Interviewer: The target is a bacterial Sigma-54 factor interaction domain-containing protein, with this sequence: MGFFLRATNMRKGRNVTEVTPLAMEAMQRYDWPGNIRELSNAIERAVIFCDGKSIDLPDLPRDVSMPHS

The starting nanobody, numbered sequentially along its chain, is: QVQLQESGGGLVAAGGSLRLSCAASGNFPGPLAMGWYRQAPGKERELVASISSTGSTDYADSVKGRFTISRDNAKNTVYLAMASLKPEDTAVYYCAAIIVFRPGDYYGSYKVGEYWGQGTQVTVSS

Predicted starting complex, target first:
């Protein structure tokens, strides 16, 4: 269950998380073959790993963070 | 400042067709992914269809072969063409998008956010 999608039922609002430039570049480069489900799950996991900090490249799944994976 | 606006819902007889539209407005480079969820009375919200920035699509098993998602990148708009509608498709349909933002100024931060529309009712009569 994605962190973003779980929260929408409570507020019907947006959930926004800070990301580093490297993490943003990686997310934009990746094709997201699992679409919104894969993306939501990746962000949910990354929010946990970043422990209140901005989502950084190592917080993303390996397939996303590694070139040409 | 991102707004998602759904349109195209309504009442239709079983076997009929509808086309939903969702326009994303705001100052951003484009969604990483957009999609449609639905929630029937007494049920959990479920993903119906989604499309990535590169055009990859995903569908719930219950709608494969009947629904088609597409996008117009120039307008940041996604469409859900619904055919062979069944009473079980009755639900409020919500547009969703995951969007990245660049900083608005030199010292601003990059962000990723999840956005939802207000929903559009689709009712399929038997």
């Amino acid at each position: 269950m994605g962190f973003f999608l779980r929260a929408t039922n409570m507020r019907k609002g947006r959930n926004v998380t800070e990301v580093t430039p490297l993490a943003m570049e990686a997310m934009q480069r990746y094709d997201w073959p699992g679409n919104i489900r894969e993306l939501s799950n990746a962000i949910e996991r990354a929010v946990i790993f970043c422990d209140g900090k901005s989502i950084d490249l190592p917080d993303l799944p390996r397939d996303v963070s590694m070139p040409h994976s | 400042q991102v707004q998602l606006q759904e349109s195209g819902g309504g009442l239709v007889a079983a076997g009929g067709s509808l086309r939903l539209s969702c326009a994303a407005s705001g100052n951003f480079p484009g969604p990483l992914a957009m999609g449609w969820y639905r929630q029937a009375p007494g049920k959990e919200r479920e993903l119906v269809a989604s499309i990535s920035s590169t055009g990859s699509t995903d569908y719930a098993d219950s709608v494969k072969g009947r629904f088609t998602i597409s996008r117009d990148n120039a307008k940041n708009t996604v469409y859900l063409a619904m055919a062979s509608l069944k009473p079980e498709d009755t639900a409020v349909y919500y547009c969703a998008a995951i969007i990245v933002f660049r900083p608005g100024d030199y010292y601003g931060s990059y962000k990723v956010g999840e956005y939802w529309g207000q929903g559009t009712q689709v009712t399929v009569s038997s």

Designer: Every structure and binding outcome here is predicted, not measured.

Interviewer: Would the binder substitutions Ser52 to Met and Gly104 to Arg be worth keeping?

Designer: Yes, predicted binding improves greatly. In CDR2, Ser52 makes a backbone hydrogen bond to the target's Asn35, whereas Met lies against Trp32, Asn35 and Ile36. Position 104, in CDR3, has no lasting contact either way. Added hydrophobic packing may explain the gain, but neither substitution is tested alone. Both enter the parent sequence.

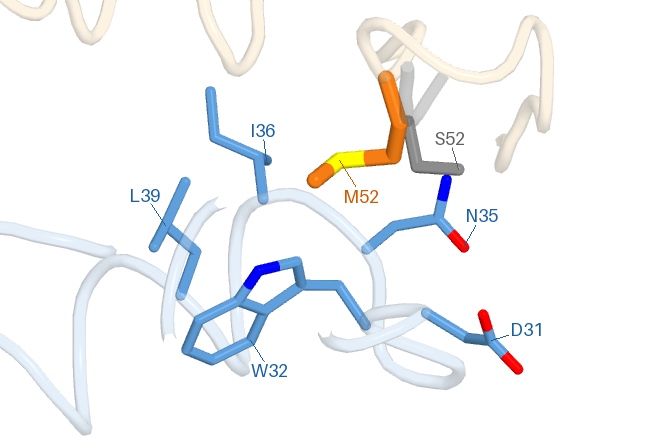
Ser52 to Met near target Trp32, Asn35 and Ile36, with the old side chain gray, the new one orange and target residues blue. The close-ups each come from a single predicted structure, whose polar contacts are dashed; only those that persist from model to model count as bonds in the text.

Interviewer: What is the impact of Lys111 to Asp with Glu114 to Gln, both in CDR3?

Designer: Strongly negative, the prediction says. Lys111 rests on the target strand at Val16 and Glu18; Asp loses that packing and puts a negative charge near Glu18. Gln114 keeps its backbone pairing with target Asn15 but loses a hydrogen bond to Phe4's backbone. Either could contribute.

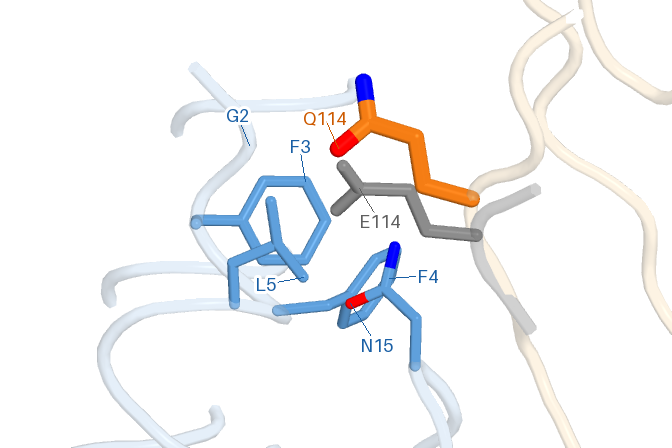
Glu114 to Gln beside target Phe4 and Asn15.

Interviewer: Briefly: Tyr110 to Lys with Tyr115 to Arg, and binding?

Designer: They severely impair it in the prediction, leaving no reliable pose. In CDR3, Tyr110 pairs backbones with target Val19 and covers Val19, Pro21 and Met24, while Tyr115 only grazes Val16. A charge probably suits that hydrophobic patch poorly, though either substitution could be responsible.

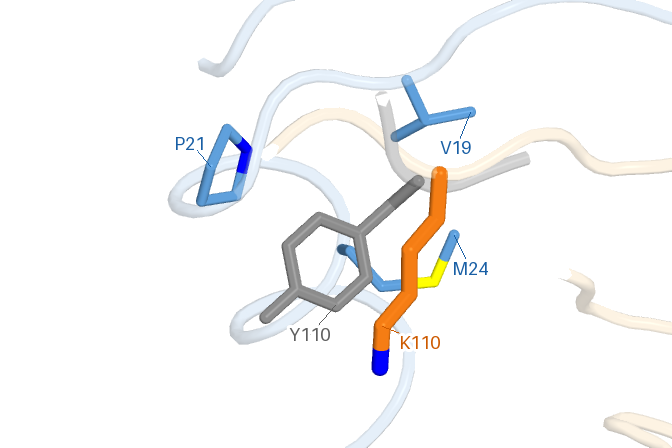
Tyr110 to Lys with target Val19, Pro21 and Met24.

Interviewer: After Ser50 to Thr and Val112 to Ala, does the binder attach better?

Designer: No, it is expected to attach far less well. Thr50, in CDR2, keeps the contact with target Ile36 and adds a hydrogen bond to Asn35. Ala112, in CDR3, retains the backbone pairing with target Thr17 but no longer reaches Val19. Lost packing is a plausible cause, though not an isolated one.

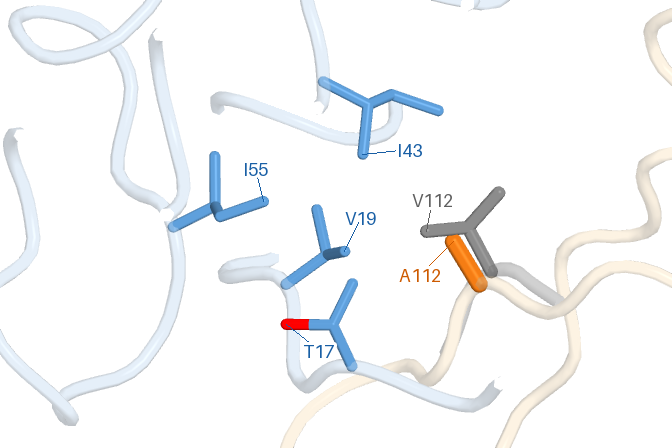
Val112 to Ala near target Thr17, Val19 and Ile43.

Interviewer: Do Val100 to Tyr and Tyr110 to Leu weaken the interaction?

Designer: Yes, the modelled interaction weakens. In CDR3, Tyr100 keeps valine's contact with target Met24 and adds packing and a hydrogen bond with Gln28. Leu110 holds the backbone pairing with target Val19 but stops packing against it, which may outweigh those additions.

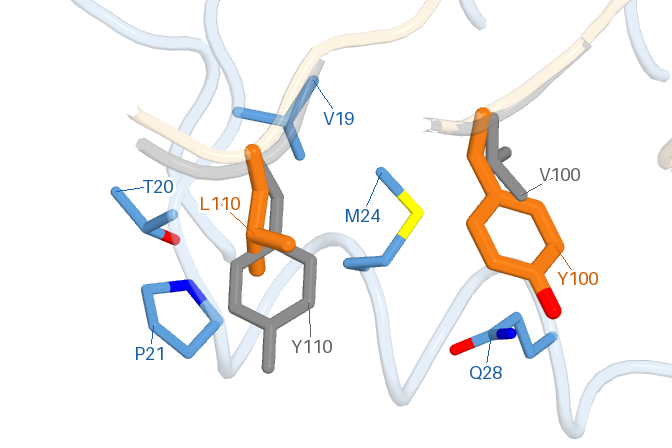
Val100 to Tyr and Tyr110 to Leu with target Val19, Pro21, Met24 and Gln28.

Interviewer: Describe how the variant with Gly35 to Ser and Tyr110 to Ile compares with the parent sequence.

Designer: It is predicted to bind more weakly. Position 35, in CDR1, only brushes target Ile36 either way, and Ile110 keeps all of tyrosine's partners, so their contacts don't explain it. Elsewhere, binder Ala33 and Ser56 lose hold of target Ile36 and Asn35, respectively.

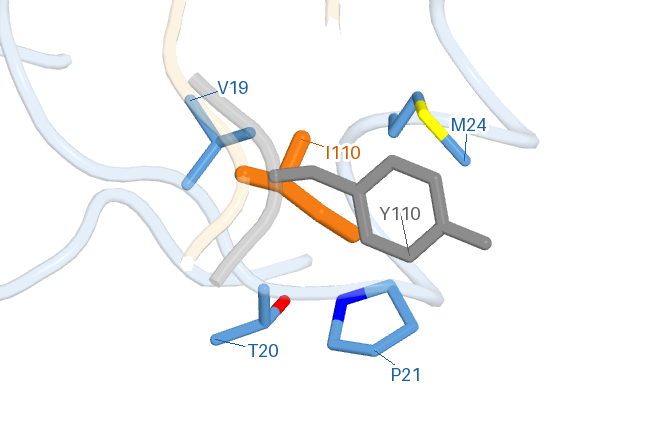
Tyr110 to Ile against target Val19, Pro21 and Met24.

Interviewer: Would Val100 to Thr be worth adopting?

Designer: Yes, computed binding improves. Threonine is about valine's size and still touches target Met24, while its hydroxyl can supply the new hydrogen bond to Gln28. That seems to suit a helix surface where nonpolar and polar side chains meet. Thr100 joins the parent sequence.

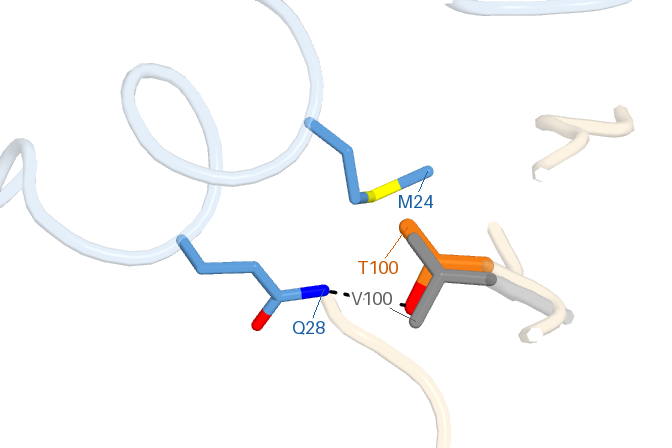
Val100 to Thr beside target Met24 and Gln28.

Interviewer: How would you describe the impact of Tyr115 to Trp?

Designer: Very negative, going by the prediction. Tyrosine's glancing contact with target Val16 disappears, as does binder Ser109's hydrogen bond to target Glu18. Such small changes hardly explain the drop; perhaps the larger ring disturbs CDR3.

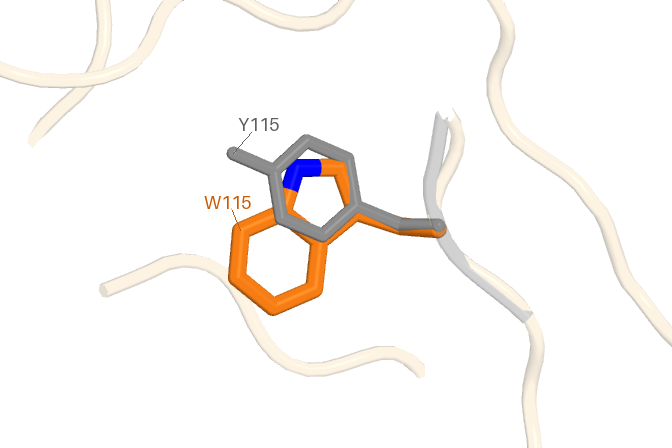
Tyr115 to Trp, with the old binder laid onto the new pose and no target residue close enough to draw.

Interviewer: In brief, what do Asp58 to Tyr and Lys111 to Glu do to binding?

Designer: They impair it in the model. Position 58, in CDR2, touches target Asn35 either way. Glu111 keeps lysine's packing and gains a salt bridge to target Arg14, but sits near Glu18. As with Asp111, repulsion may be a cost, although Tyr58 could share the blame.

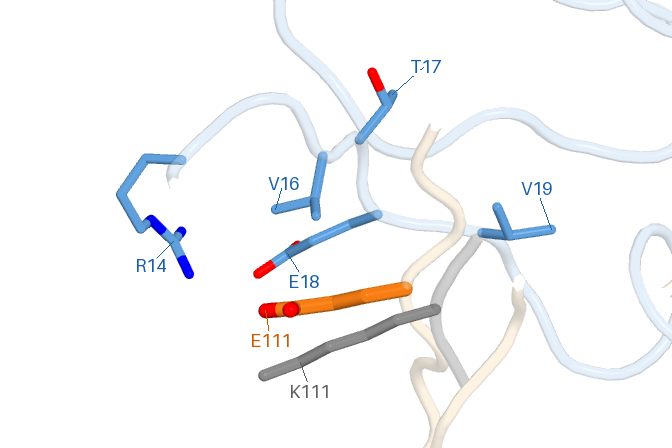
Lys111 to Glu among target Arg14, Val16 and Glu18.

Interviewer: Does the binder attach better with Ser50 to Trp?

Designer: No, predicted attachment is poorer. Tryptophan meets target Ile36, as serine does, but binder Ala33 loses Ile36, framework Leu47 loses target Arg37, and the hydrogen bonds to Asn35 rearrange. The ring may crowd its neighbours.

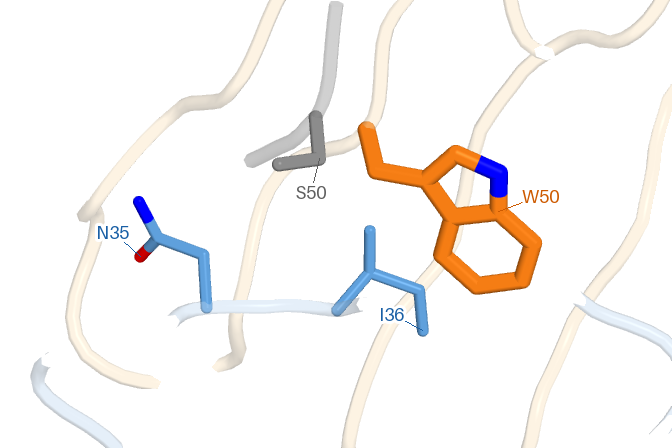
Ser50 to Trp next to target Asn35 and Ile36.

Interviewer: Do Pro103 to Ser and Lys111 to Glu weaken the interaction?

Designer: Yes, the computed interaction is much weaker. Pro103, in CDR3, has no stable target contact, while Ser hydrogen-bonds to Glu18. Glu111 again bridges to target Arg14 while lying near Glu18, and binder Ser109, Tyr110 and Val112 each lose some packing. Charge repulsion and a looser loop could both contribute.

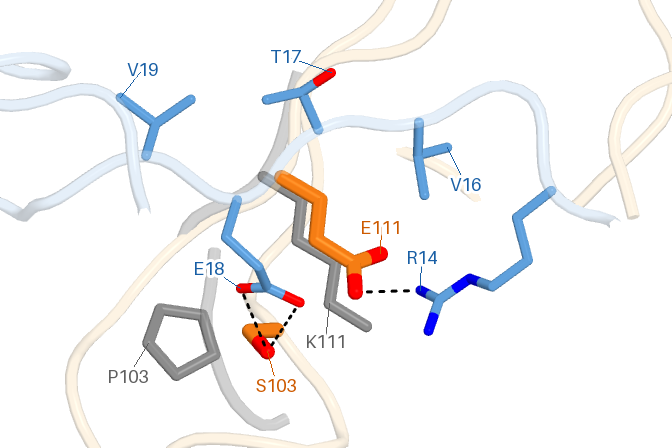
Pro103 to Ser and Lys111 to Glu with target Arg14, Val16 and Glu18.

Interviewer: How does the Met34 to Glu variant compare with the parent sequence?

Designer: It is predicted to bind about as well. Either residue at this CDR1 position only skims target Ile36. Binder Ser109 loses its hydrogen bond to target Glu18 here too, so that bond seems dispensable. The parent sequence keeps Met34.

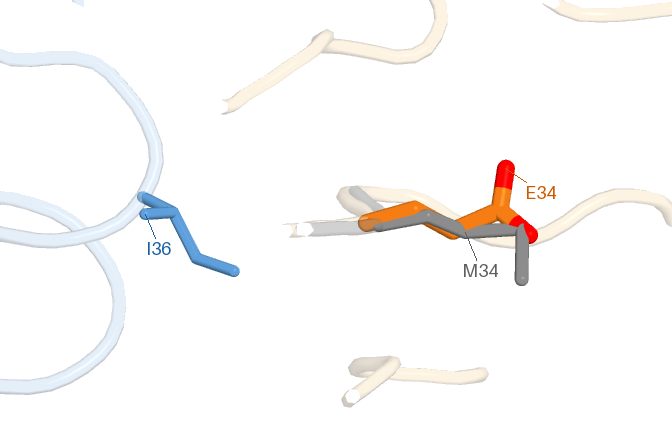
Met34 to Glu near target Ile36.

Interviewer: Would Pro103 to Ser with Asp105 to Ser be worth keeping?

Designer: No, predicted binding declines sharply. Ser103 again bonds to target Glu18, and position 105 stays free of lasting contacts. The pose shifts, and binder Glu114 loses a backbone hydrogen bond to target Asn15. Proline's rigidity may help shape CDR3, but Ser103 is never tested alone.

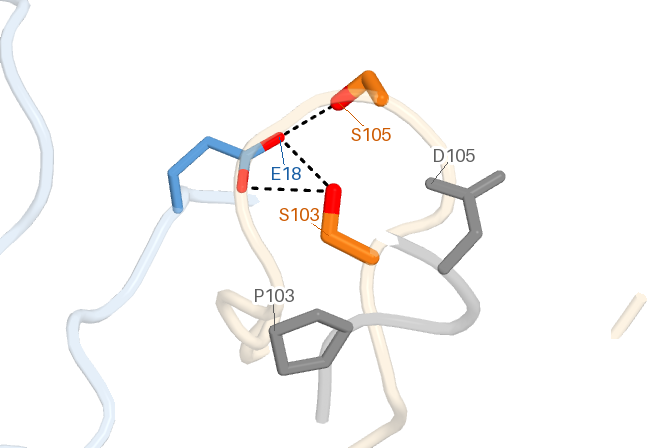
Pro103 to Ser and Asp105 to Ser with target Glu18, the old binder laid onto the new pose.

Interviewer: What impact does Gly113 to Glu have?

Designer: A large negative one, as modelled. This CDR3 glycine lightly touches target Phe4, Leu5, Asn15 and Val16. Glutamate leans on Thr17 instead, while binder Lys111 loses target Val16 and Glu114 loses a backbone hydrogen bond to Asn15. There is probably little room for a side chain.

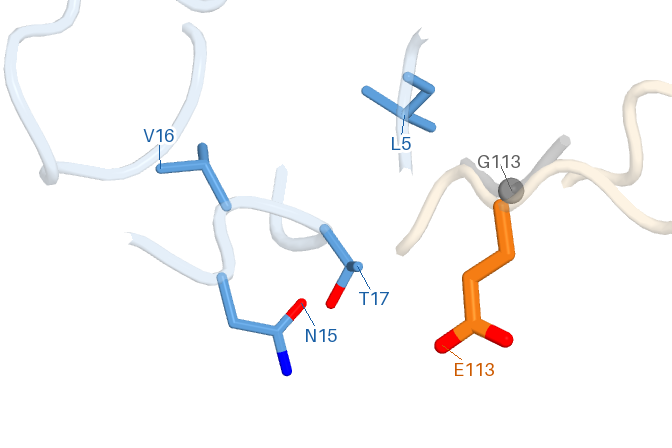
Gly113 to Glu among target Leu5, Asn15, Val16 and Thr17.

Interviewer: Briefly: Met34 to Phe and binding?

Designer: It badly impairs predicted binding, and no dependable pose emerges. Methionine's faint contact with target Ile36 doesn't explain that. This position usually faces a nanobody's core, where a rigid ring might not fit.

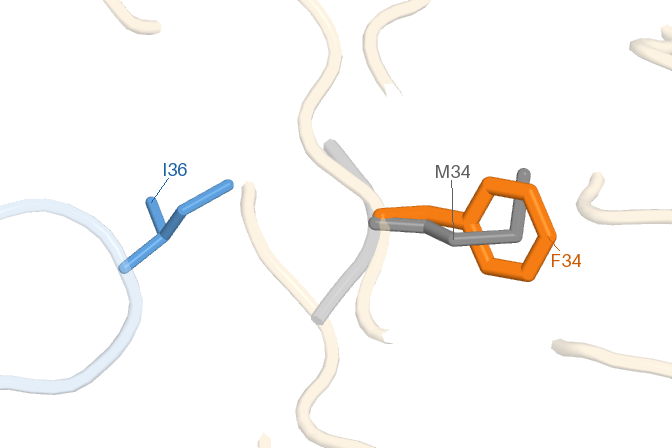
Met34 to Phe near target Ile36, with the variant laid onto the earlier design's pose.

Interviewer: With Tyr110 to Leu alone, does the binder attach better?

Designer: No, it is predicted to attach less well. Leucine preserves the backbone pairing and the contacts with target Pro21 and Met24, but again gives up packing on Val19. Since the Ile110 variant also falls short, the broad aromatic ring may fit this patch best.

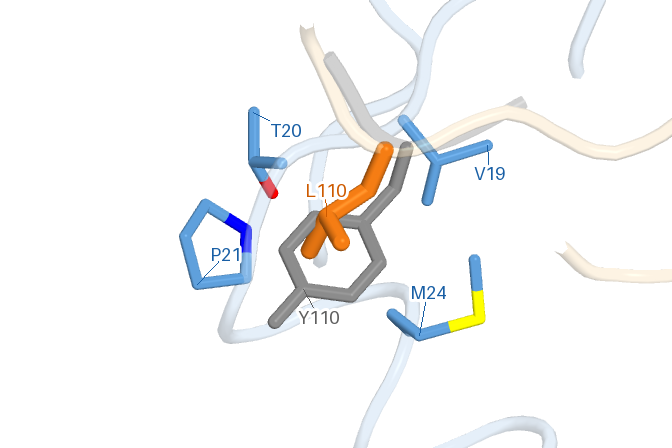
Tyr110 to Leu against target Val19, Pro21 and Met24.

Interviewer: Does Met34 to Val weaken the interaction?

Designer: No, the modelled interaction is essentially unaffected. Valine, like methionine, only grazes target Ile36. Together with Glu and Phe, this suggests that ring bulk matters here more than polarity. Met34 stays.

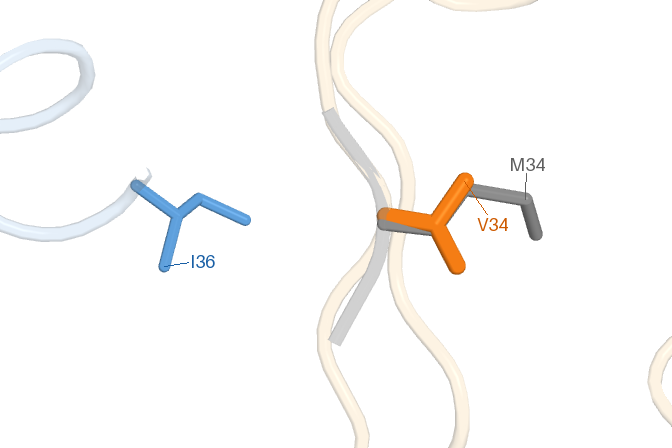
Met34 to Val near target Ile36.

Interviewer: Which design is best overall?

Designer: The one carrying Ser52 to Met, Gly104 to Arg and Val100 to Thr. It is predicted to bind far better than the starting nanobody, with moderate confidence in the interface. Its sequence is: QVQLQESGGGLVAAGGSLRLSCAASGNFPGPLAMGWYRQAPGKERELVASIMSTGSTDYADSVKGRFTISRDNAKNTVYLAMASLKPEDTAVYYCAAIITFRPRDYYGSYKVGEYWGQGTQVTVSS

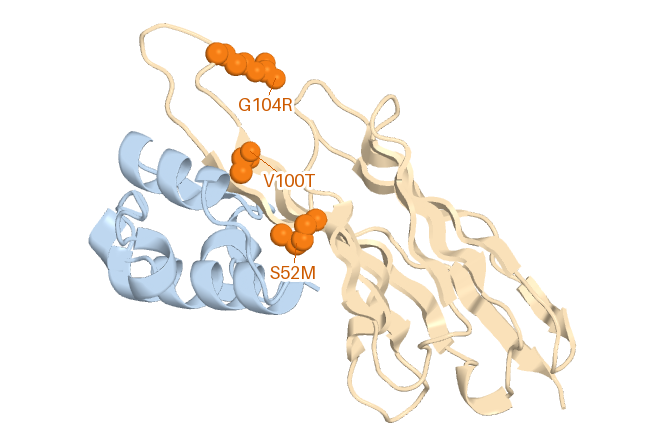
The whole final complex, target pale blue and binder pale orange, with side chains that differ from the start as orange spheres.

Interviewer: What does this target want from a binder?

Designer: The predictions favor a CDR3 that pairs backbones with target Asn15, Thr17 and Val19. Along that stretch they favor aromatic Tyr110 over the target's Val19, Pro21 and Met24, Lys111 beside Glu18, hydrophobic Val112, tiny Gly113, and Glu114 near Phe4. Small, polar Thr100 suits target Met24 and Gln28.

Binder Ala33, Leu47, Ser50 and Ile98 surround target Ile36 with small or aliphatic side chains, and Met52, introduced alongside Arg104, covers target Trp32 and Asn35.

The predictions discourage large rings at binder positions 34 and 50, Trp at 115, Leu at 110 and Glu at 113. On evidence from paired substitutions only, they also discourage an acid at 111, shrinking Val112 and replacing Pro103.